Student: The target is the possible toxin-antitoxin stability system protein RelE: MKYDVEYSKTAVNTIKKMNSSTSKLIRTWIEKNLINTENPRIKGKALTSDLKGLWRYRVGDYRILAEIQDNKIVILILD

The starting antibody Fv, numbered sequentially along each chain, is: VH: QVQLQQPGAELVKPGASVKLSCKASGYTSLAYISNWVKQRPGQGLEWIGNIQAFNGKTNYNEKFKRKATLTVDTSSSTAYMQLSSLTSDDSAVYYCVRVDVFDGENNYWGQGTLVTVSA VL: DIVMTQAAPSVSVTPGESVSISCRSSKSLDDPIHPIGLYWFLQRPGQSPQLLIYRVSNRASGVPDRFSGSGSGTAFTLRISRVEAEDVGVYYCLQALDGRSTFGAGTKLELK

In silico complex, binder last:
């Protein structure tokens, strides 16, 4: 099963405020590692059990908060 | 350093509603969950519910589902809880608690708002 | 919702001794992927609650190492070594499974 990627409005706004090199680094990482992946969890870390479905990824100095749903990954926060 | 500011007290009449605020300073992330906790005088802590700032999703203790409504204004870093149809049983201290989703030790408590419901 | 039971409503301890406070959940808090959302708080007289332990066994910043947490499944323990006067207060456990949380009723620590 392959996963699609969606961005939250918050995540889109954060990317728009980044300088071009940081934005490219993060978007390229997401495209390479998450879009159409069959294993969305292999590069991430699960959060506590009260936050089931929420995962953290690291790209450079940024942390990505994502929700892994049945067939998609929702990028919630880039922090 | 992170601080959560709550009003110290609210005096309200039975049957009315009140909206409690909880404003954070020193915290700039949107990766947080705001929780609310009730404590009646001389009693223990009761969890009311929470709201995830990053998606607006709420969870409520069933006891409070018809009593409390949680919202958040992320632009001002302020969480709100509205209590409706107030009775004397609602007289208590209400704490807001902000939890950072990335760092489990980051659990910030307000000083609490004393709500007094009197005829 | 999950019921959290602290069987002892109070414990008395002589300063310098050790004490354990128990907390049981009505349902297993284990998860094969996620760390267990089990927390301990201290409320000293006249103060807001303070986080002591997060995710079963991790001490919050500034908490002395004489506080330790342990447990799994349905049974959890907070241990306080060499109890001091500043440790007096009410200790609460909190579970946070599946987005909902429940406090235990609290255990009051008193000095003999």
């Amino acid at each position: 099963m392959k996963y699609d990627v969606e961005y939250s409005k918050t995540a889109v706004n954060t990317i728009k405020k980044m300088n071009s090199s940081t934005s490219k680094l993060i978007r390229t990482w997401i495209e390479k590692n998450l879009i159409n992946t069959e294993n969305p969890r292999i590069k991430g870390k699960a959060l506590t059990s009260d936050l089931k479905g929420l995962w953290r990824y690291r790209v450079g100095d940024y942390r990505i908060l994502a929700e892994i749903q049945d067939n998609k990954i929702v990028i919630l926060i880039l922090d | 350093q992170v601080q959560l500011q709550q009003p110290g007290a609210e005096l309200v009449k039975p049957g009315a509603s009140v909206k409690l605020s909880c404003k954070a300073s020193g915290y700039t992330s949107l990766a947080y969950i705001s929780n609310w906790v009730k404590q009646r005088p001389g009693q223990g802590l009761e969890w009311i519910g929470n709201i995830q700032a990053f998606n607006g999703k709420t969870n409520y203790n069933e006891k409070f589902k018809r009593k409390a409504t949680l919202t958040v204004d992320t632009s001002s870093s302020t969480a709100y809880m509205q209590l409706s149809s107030l009775t004397s049983d609602d007289s208590a201290v209400y704490y807001c608690v902000r939890v950072d989703v990335f760092d489990g030790e980051n659990n910030y408590w307000g000083q609490g708002t004393l709500v007094t419901v009197s005829a | 919702d999950i019921v959290m039971t602290q069987a002892a409503p109070s414990v008395s301890v002589t300063p310098g001794e050790s004490v354990s406070i128990s907390c049981r959940s009505s349902k297993s808090l284990d998860d094969p992927i996620h760390p267990i959302g089990l927390y301990w708080f201290l409320q000293r007289p006249g103060q807001s609650p303070q986080l002591l332990i997060y995710r079963v066994s991790n001490r919050a910043s500034g908490v002395p190492d004489r506080f330790s947490g342990s447990g799994s499944g349905t049974a959890f323990t907070l241990r306080i070594s060499r109890v001091e006067a500043e440790d007096v207060g009410v200790y609460y456990c909190l579970q946070a499974l599946d987005g909902r949380s429940t406090f235990g009723a609290g255990t009051k620590l008193e000095l003999k």

Tutor: All structures and effects on binding discussed here are computed, not measured.

Student: True or false: heavy F102N + light H34T + light G99R binds less tightly than the starting design.

Tutor: True, far less tightly in the prediction. Heavy Phe102 lies against target Arg56, Arg63, Ile64, Leu65 and Asp79, whereas the small, polar asparagine only grazes the arginines. Light Thr34 gives up histidine's fit against the target's Ala46 to Lys52 loop, and light Arg99 loses glycine's backbone hydrogen bond with target Asp50. Any of these could contribute.

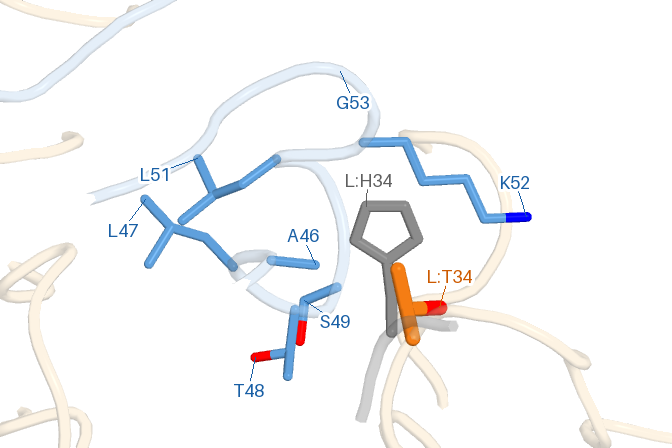
Light H34T beside the target's Ala46 to Gly53 loop, with the old side chain gray, the new one orange and target residues blue. Only one of the repeated predictions is pictured each time, with dashes for its possible hydrogen bonds; the discussion ignores those that don't recur across predictions.

Student: Is heavy L30P + heavy F54M + light P35A going to bind worse?

Tutor: Yes, it is predicted to. Heavy Phe54 covers a hydrophobic patch of target Leu54, Leu65, Leu76 and Ile77, of which methionine reaches only Leu65 and Ile77. Heavy Pro30 still meets target Ile77, but light Ala35 loses a backbone hydrogen bond with target Ser49.

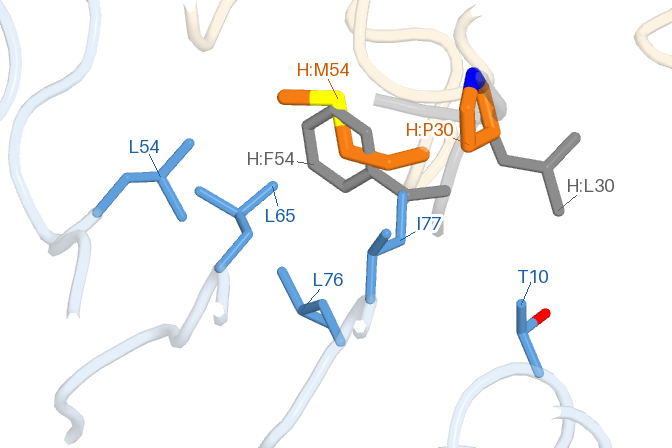
Heavy F54M + heavy L30P near target Leu54, Leu65, Leu76 and Ile77.

Student: Does heavy S29N + heavy F54G + light D98Y + light G99Y weaken or strengthen binding?

Tutor: It greatly weakens predicted binding. No reliable pose emerges, so the new contacts are unknown. Glycine removes the heavy Phe54 ring, and light Tyr98 lacks the charge that pairs aspartate with target Lys52; both are plausible costs.

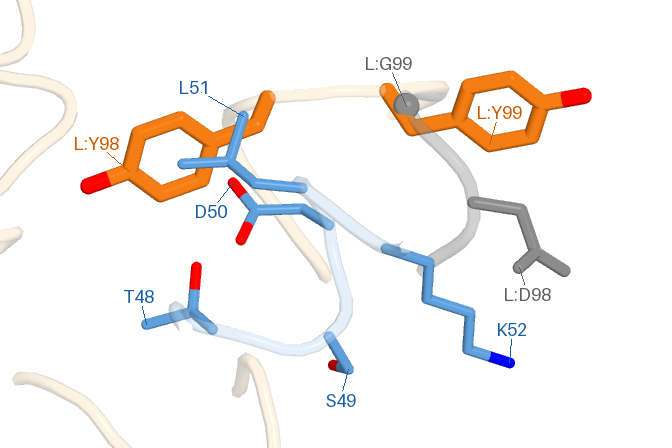
Light D98Y + light G99Y, laid onto the earlier design's pose, near target Ser49, Asp50 and Lys52.

Student: Would heavy N107T + light L97F bind any differently from the incumbent?

Tutor: Yes, more strongly by prediction, and it becomes the incumbent. Light Leu97 only brushes the target loop, while phenylalanine rests against target Ser49. Neighbouring light Ala96 shifts its backbone hydrogen bond from target Asp50 to Ser49. Heavy 107 has no stable contact either way, so the ring is the likelier cause, though it is not isolated.

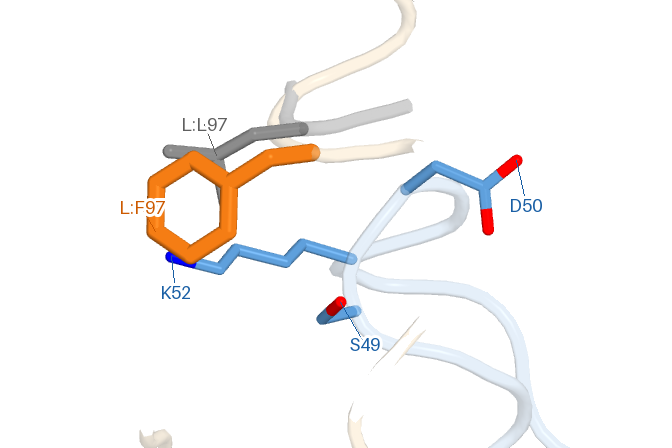
Light L97F near target Ser49, Asp50 and Lys52.

Student: Does heavy A31V + heavy F54W bind more tightly than the incumbent?

Tutor: No, modelled binding is weaker. Heavy Val31 makes fuller contact with target Ile77 and Asp79, but tryptophan loses target Leu54 and Leu76, and heavy Leu30 and Val101 also lose packing. The larger ring may fit this patch poorly.

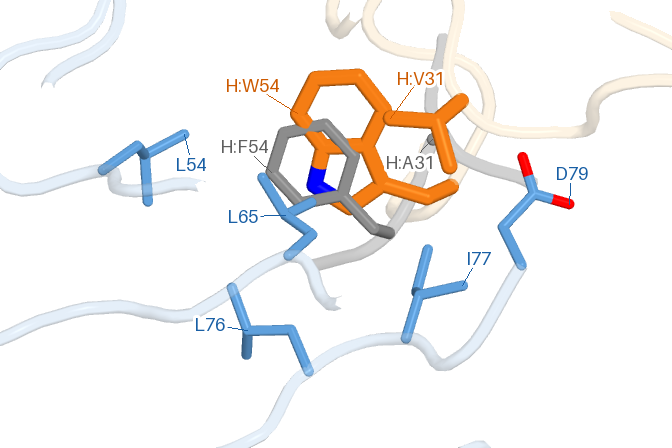
Heavy F54W + heavy A31V near target Leu54, Leu65, Leu76, Ile77 and Asp79.

Student: True or false: heavy S29G + light P35Y + light G37P binds less tightly than the incumbent.

Tutor: True, as modelled. Glycine removes the heavy Ser29 hydroxyl and the hydrogen bond to target Asp79. Light Pro37, lacking a backbone NH, touches target Ser49 without glycine's hydrogen bond, and light Tyr35 keeps only part of proline's bonding to that serine.

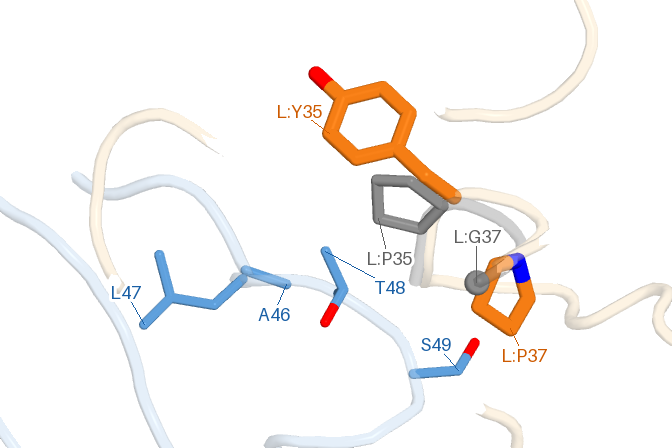
Light P35Y + light G37P beside target Ala46 to Ser49.

Student: Is heavy S29P + heavy F54V + light F97D + light G99R going to bind worse?

Tutor: Yes, the prediction is far worse, with a pose too uncertain to read. Valine may be too short to cover heavy Phe54's patch, and light Asp97 would put a negative charge near target Asp50, but both explanations are conjecture.

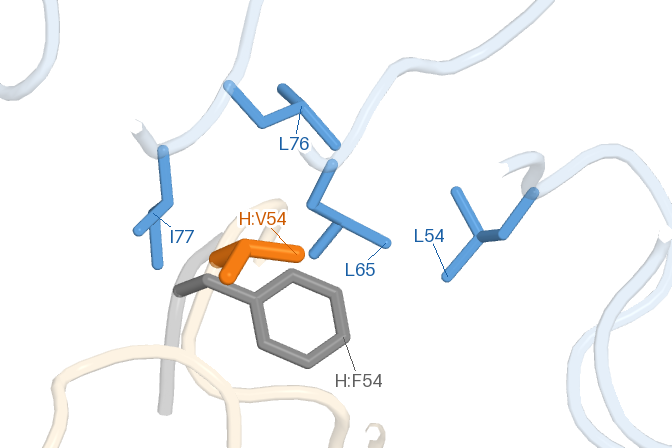
Heavy F54V with target Leu54, Leu65, Leu76 and Ile77.

Student: Does heavy F102L + light A96K weaken or strengthen binding?

Tutor: Neither; predicted binding is about steady, and the incumbent stays. Heavy Leu102 keeps target Arg56, Arg63 and Leu65 and adds a backbone hydrogen bond to Arg63, suggesting that aromaticity is dispensable here. Light Lys96 still meets target Asp50, though several light-chain hydrogen bonds to that loop disappear.

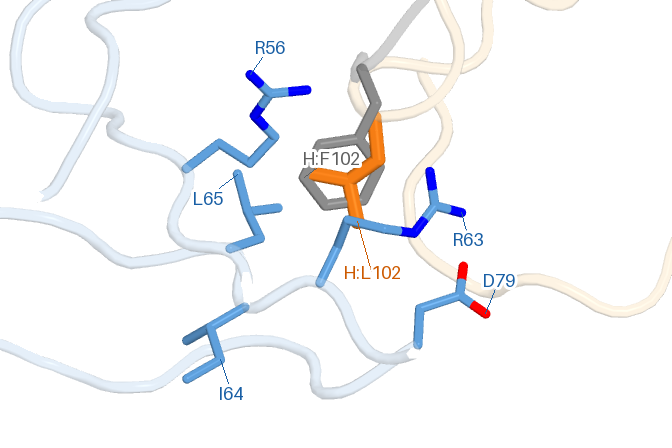
Heavy F102L near target Arg56, Arg63 and Leu65.

Student: Would heavy F102V + light I33L + light Y39G + light F97W bind any differently?

Tutor: Yes, it is expected to bind far more weakly. Unlike leucine, the shorter heavy Val102 misses target Arg56. Light Leu33 only skims target Trp55, where isoleucine sits firmly, and light Gly39 loses a faint contact with target Thr48. Light Trp97 adds packing against target Lys52, but that lysine's salt bridge with light Asp98 goes.

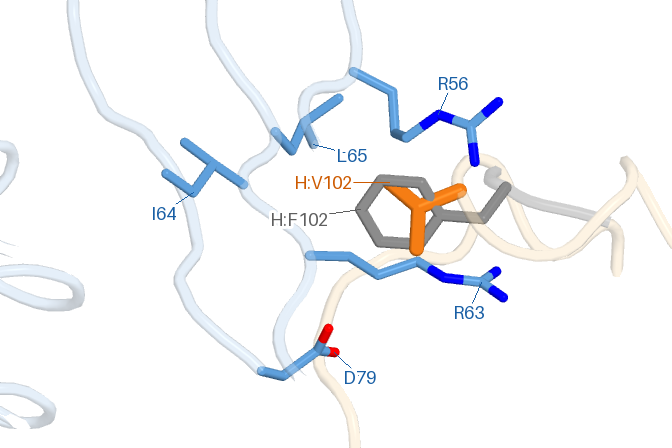
Heavy F102V near target Arg56, Arg63 and Leu65.

Student: Does heavy I33T + heavy Q52R + heavy T58I + heavy G104E bind more tightly than the incumbent?

Tutor: Yes, computed binding is tighter, and all four changes carry forward. Where glutamine hardly engages, the longer heavy Arg52 hydrogen bonds to the backbone of target Asp50. Light His34 also gains a bond to the backbone of target Gly53. These may outweigh losing heavy Ile33's packing against target Leu51 and salt bridges including light Asp98's. Heavy Glu104 only grazes target Thr48, and heavy Ile58 makes no lasting contact.

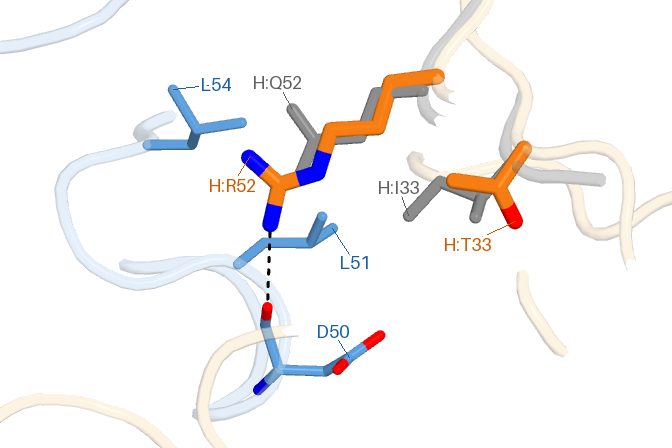
Heavy Q52R + heavy I33T near target Asp50, Leu51 and Leu54.

Student: True or false: light D31H + light I36M + light G37R binds less tightly than the incumbent.

Tutor: True, by a wide predicted margin. Light Arg37 gains a salt bridge with target Asp50 and a hydrogen bond to Thr48, but loses glycine's backbone bond to Ser49. Light His31 forfeits the salt bridge with target Lys52, and light Met36 has no steady contact. The new polar contacts apparently cannot replace the old ones.

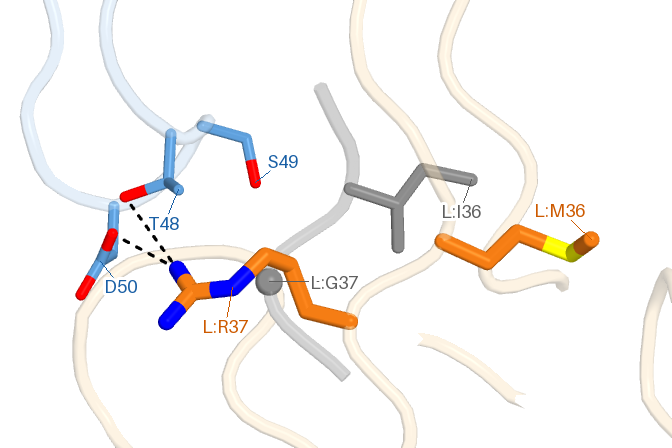
Light G37R + light I36M near target Thr48, Ser49 and Asp50.

Student: Is heavy L30T + heavy F54W + light P35L + light D98N going to bind worse?

Tutor: Yes, far worse as computed. Heavy Thr30 scarcely reaches target Ile77, and heavy Trp54 again misses target Leu76. Light Leu35 and Asn98 keep backbone bonds with target Ser49, but heavy Arg52 and light Gly37 lose their hydrogen bonds to the loop, so both regions may suffer.

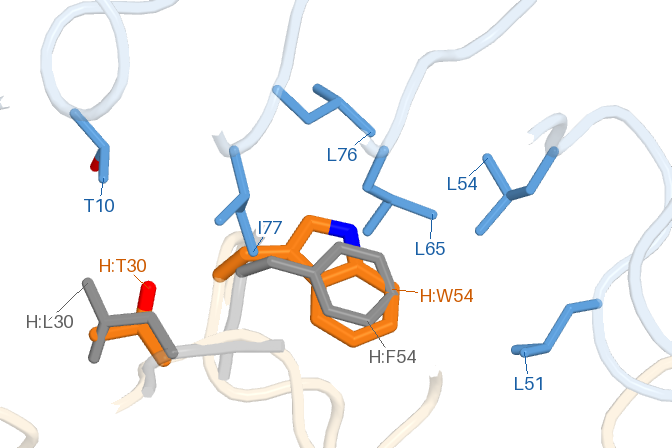
Heavy F54W + heavy L30T near target Leu54, Leu65, Leu76 and Ile77.

Student: Does light I36V + light F97Y weaken or strengthen binding?

Tutor: Neither; the prediction is about level, and the incumbent stays. Light Tyr97 keeps the ring's packing and adds a hydrogen bond to target Lys52, perhaps worth little in competition with water. Light Val36, like isoleucine, just brushes target Ser49.

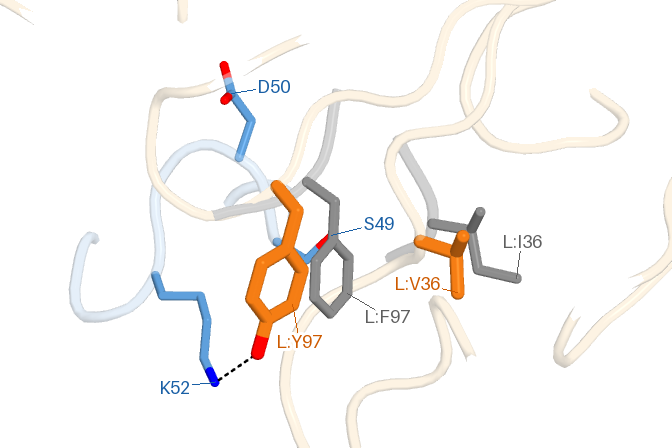
Light F97Y + light I36V near target Ser49, Asp50 and Lys52.

Student: Would heavy G56L + light I36V + light N58D bind any differently?

Tutor: Yes, more strongly in the prediction, making it the incumbent. The changed residues' contacts do not explain why: heavy 56 and light 58 have no stable ones before or after, and light 36 remains marginal. Heavy Glu104 now packs against and hydrogen bonds to target Thr48, so the effect may be indirect.

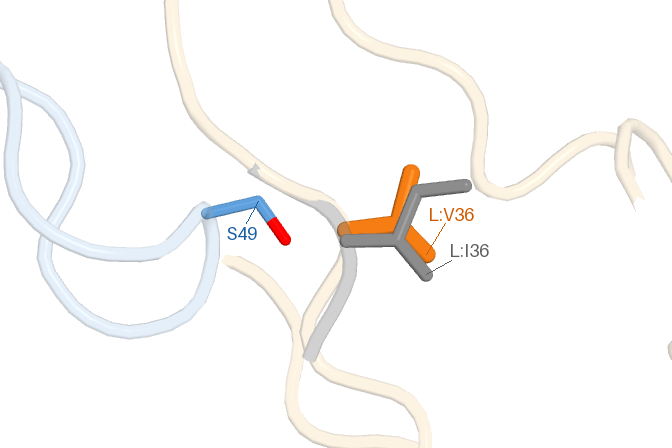
Light I36V beside target Ser49.

Student: Does heavy N106D + light H34R + light F97S bind more tightly than the incumbent?

Tutor: No, predicted binding is far weaker. Light His34 hydrogen bonds to the backbones of target Leu47 and Gly53. Arginine loses those bonds and brings positive charge near target Lys52, whose salt bridge with light Asp31 disappears. Light Ser97 also gives up the ring's packing against target Ser49, while heavy 106 stays out of steady contact.

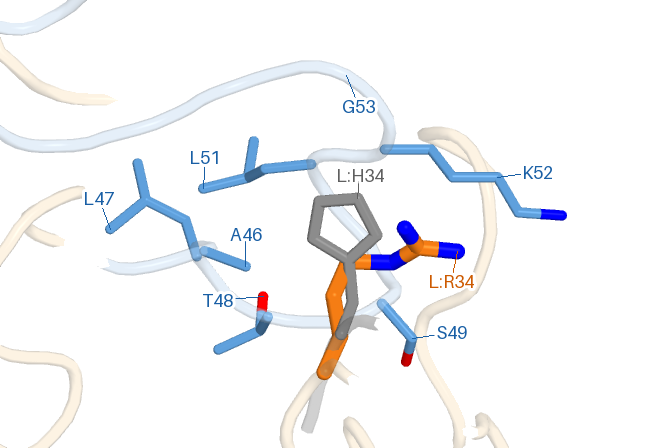
Light H34R beside the target's Ala46 to Gly53 loop.

Student: True or false: heavy L30A + heavy V101G binds less tightly than the incumbent.

Tutor: True, the modelled loss is large. Trimming these side chains removes most of heavy Leu30's contact with target Ile77 and heavy Val101's with target Leu51 and Leu65. New hydrogen bonds from heavy Thr33 and Asn35 to target Asp50 do not compensate, which suggests that hydrophobic burial matters here.

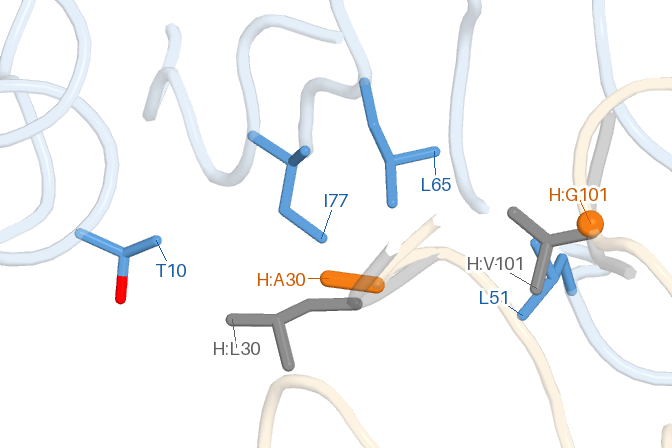
Heavy V101G + heavy L30A near target Leu51, Leu65 and Ile77.

Student: Is heavy F102M + light R100I going to bind worse?

Tutor: No, about equally by prediction, so the incumbent stays. Like leucine, heavy Met102 retains target Arg56, Arg63 and Leu65, this time with a backbone hydrogen bond to Arg56. Light 100 only skims target Asp50 with either side chain.

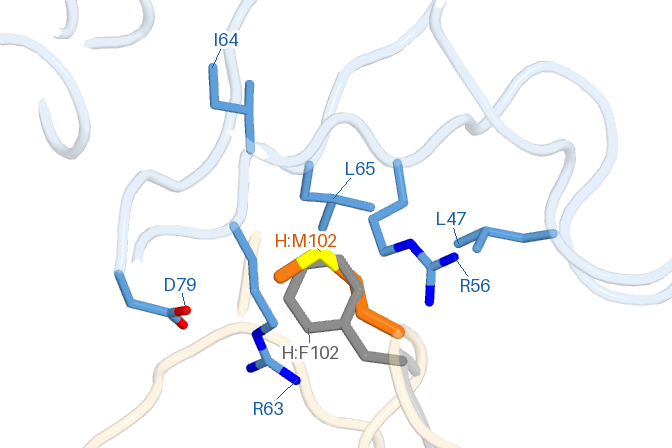
Heavy F102M near target Arg56, Arg63 and Leu65.

Student: Which design is best overall?

Tutor: The incumbent, with heavy I33T + Q52R + G56L + T58I + G104E + N107T and light I36V + N58D + L97F, is predicted to bind far better than the start: VH: QVQLQQPGAELVKPGASVKLSCKASGYTSLAYTSNWVKQRPGQGLEWIGNIRAFNLKINYNEKFKRKATLTVDTSSSTAYMQLSSLTSDDSAVYYCVRVDVFDEENTYWGQGTLVTVSA VL: DIVMTQAAPSVSVTPGESVSISCRSSKSLDDPIHPVGLYWFLQRPGQSPQLLIYRVSDRASGVPDRFSGSGSGTAFTLRISRVEAEDVGVYYCLQAFDGRSTFGAGTKLELK

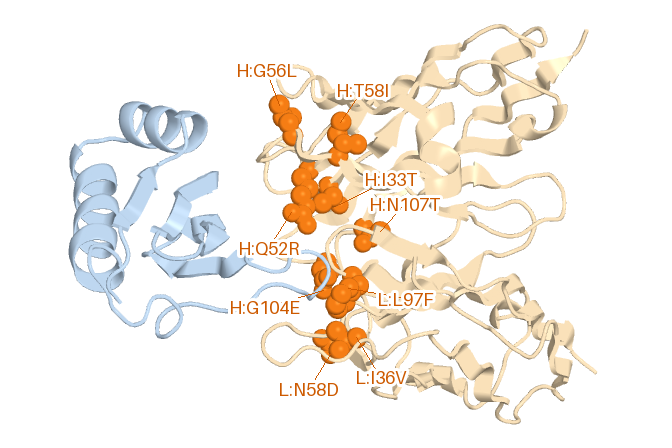
The whole final complex, with the target pale blue, the binder pale orange and side chains that differ from the start as orange spheres.

Student: What does this target want from a binder?

Tutor: Every candidate combines changes, so preferences at single positions are inferences. On the target's strands, the predictions favor hydrophobic cover: heavy Phe54 over Leu54, Leu65, Leu76 and Ile77, supported by heavy Leu30 and Val101. Heavy 102 seems to need a nonpolar side chain long enough to reach target Arg56, such as phenylalanine, leucine or methionine.

Along the target's Ala46 to Gly53 loop, they favor close packing and hydrogen bonds involving backbone atoms, from light His34, Pro35, Gly37 and Gly99 and heavy Arg52. An aromatic ring at light 97, light Asp31 opposite target Lys52 and heavy Glu104 beside target Thr48 complete that grip.

The predictions argue against cutting the hydrophobic anchors short, replacing heavy Phe54 even with tryptophan, enlarging light Gly37 or Gly99, and putting arginine at light 34 beside target Lys52.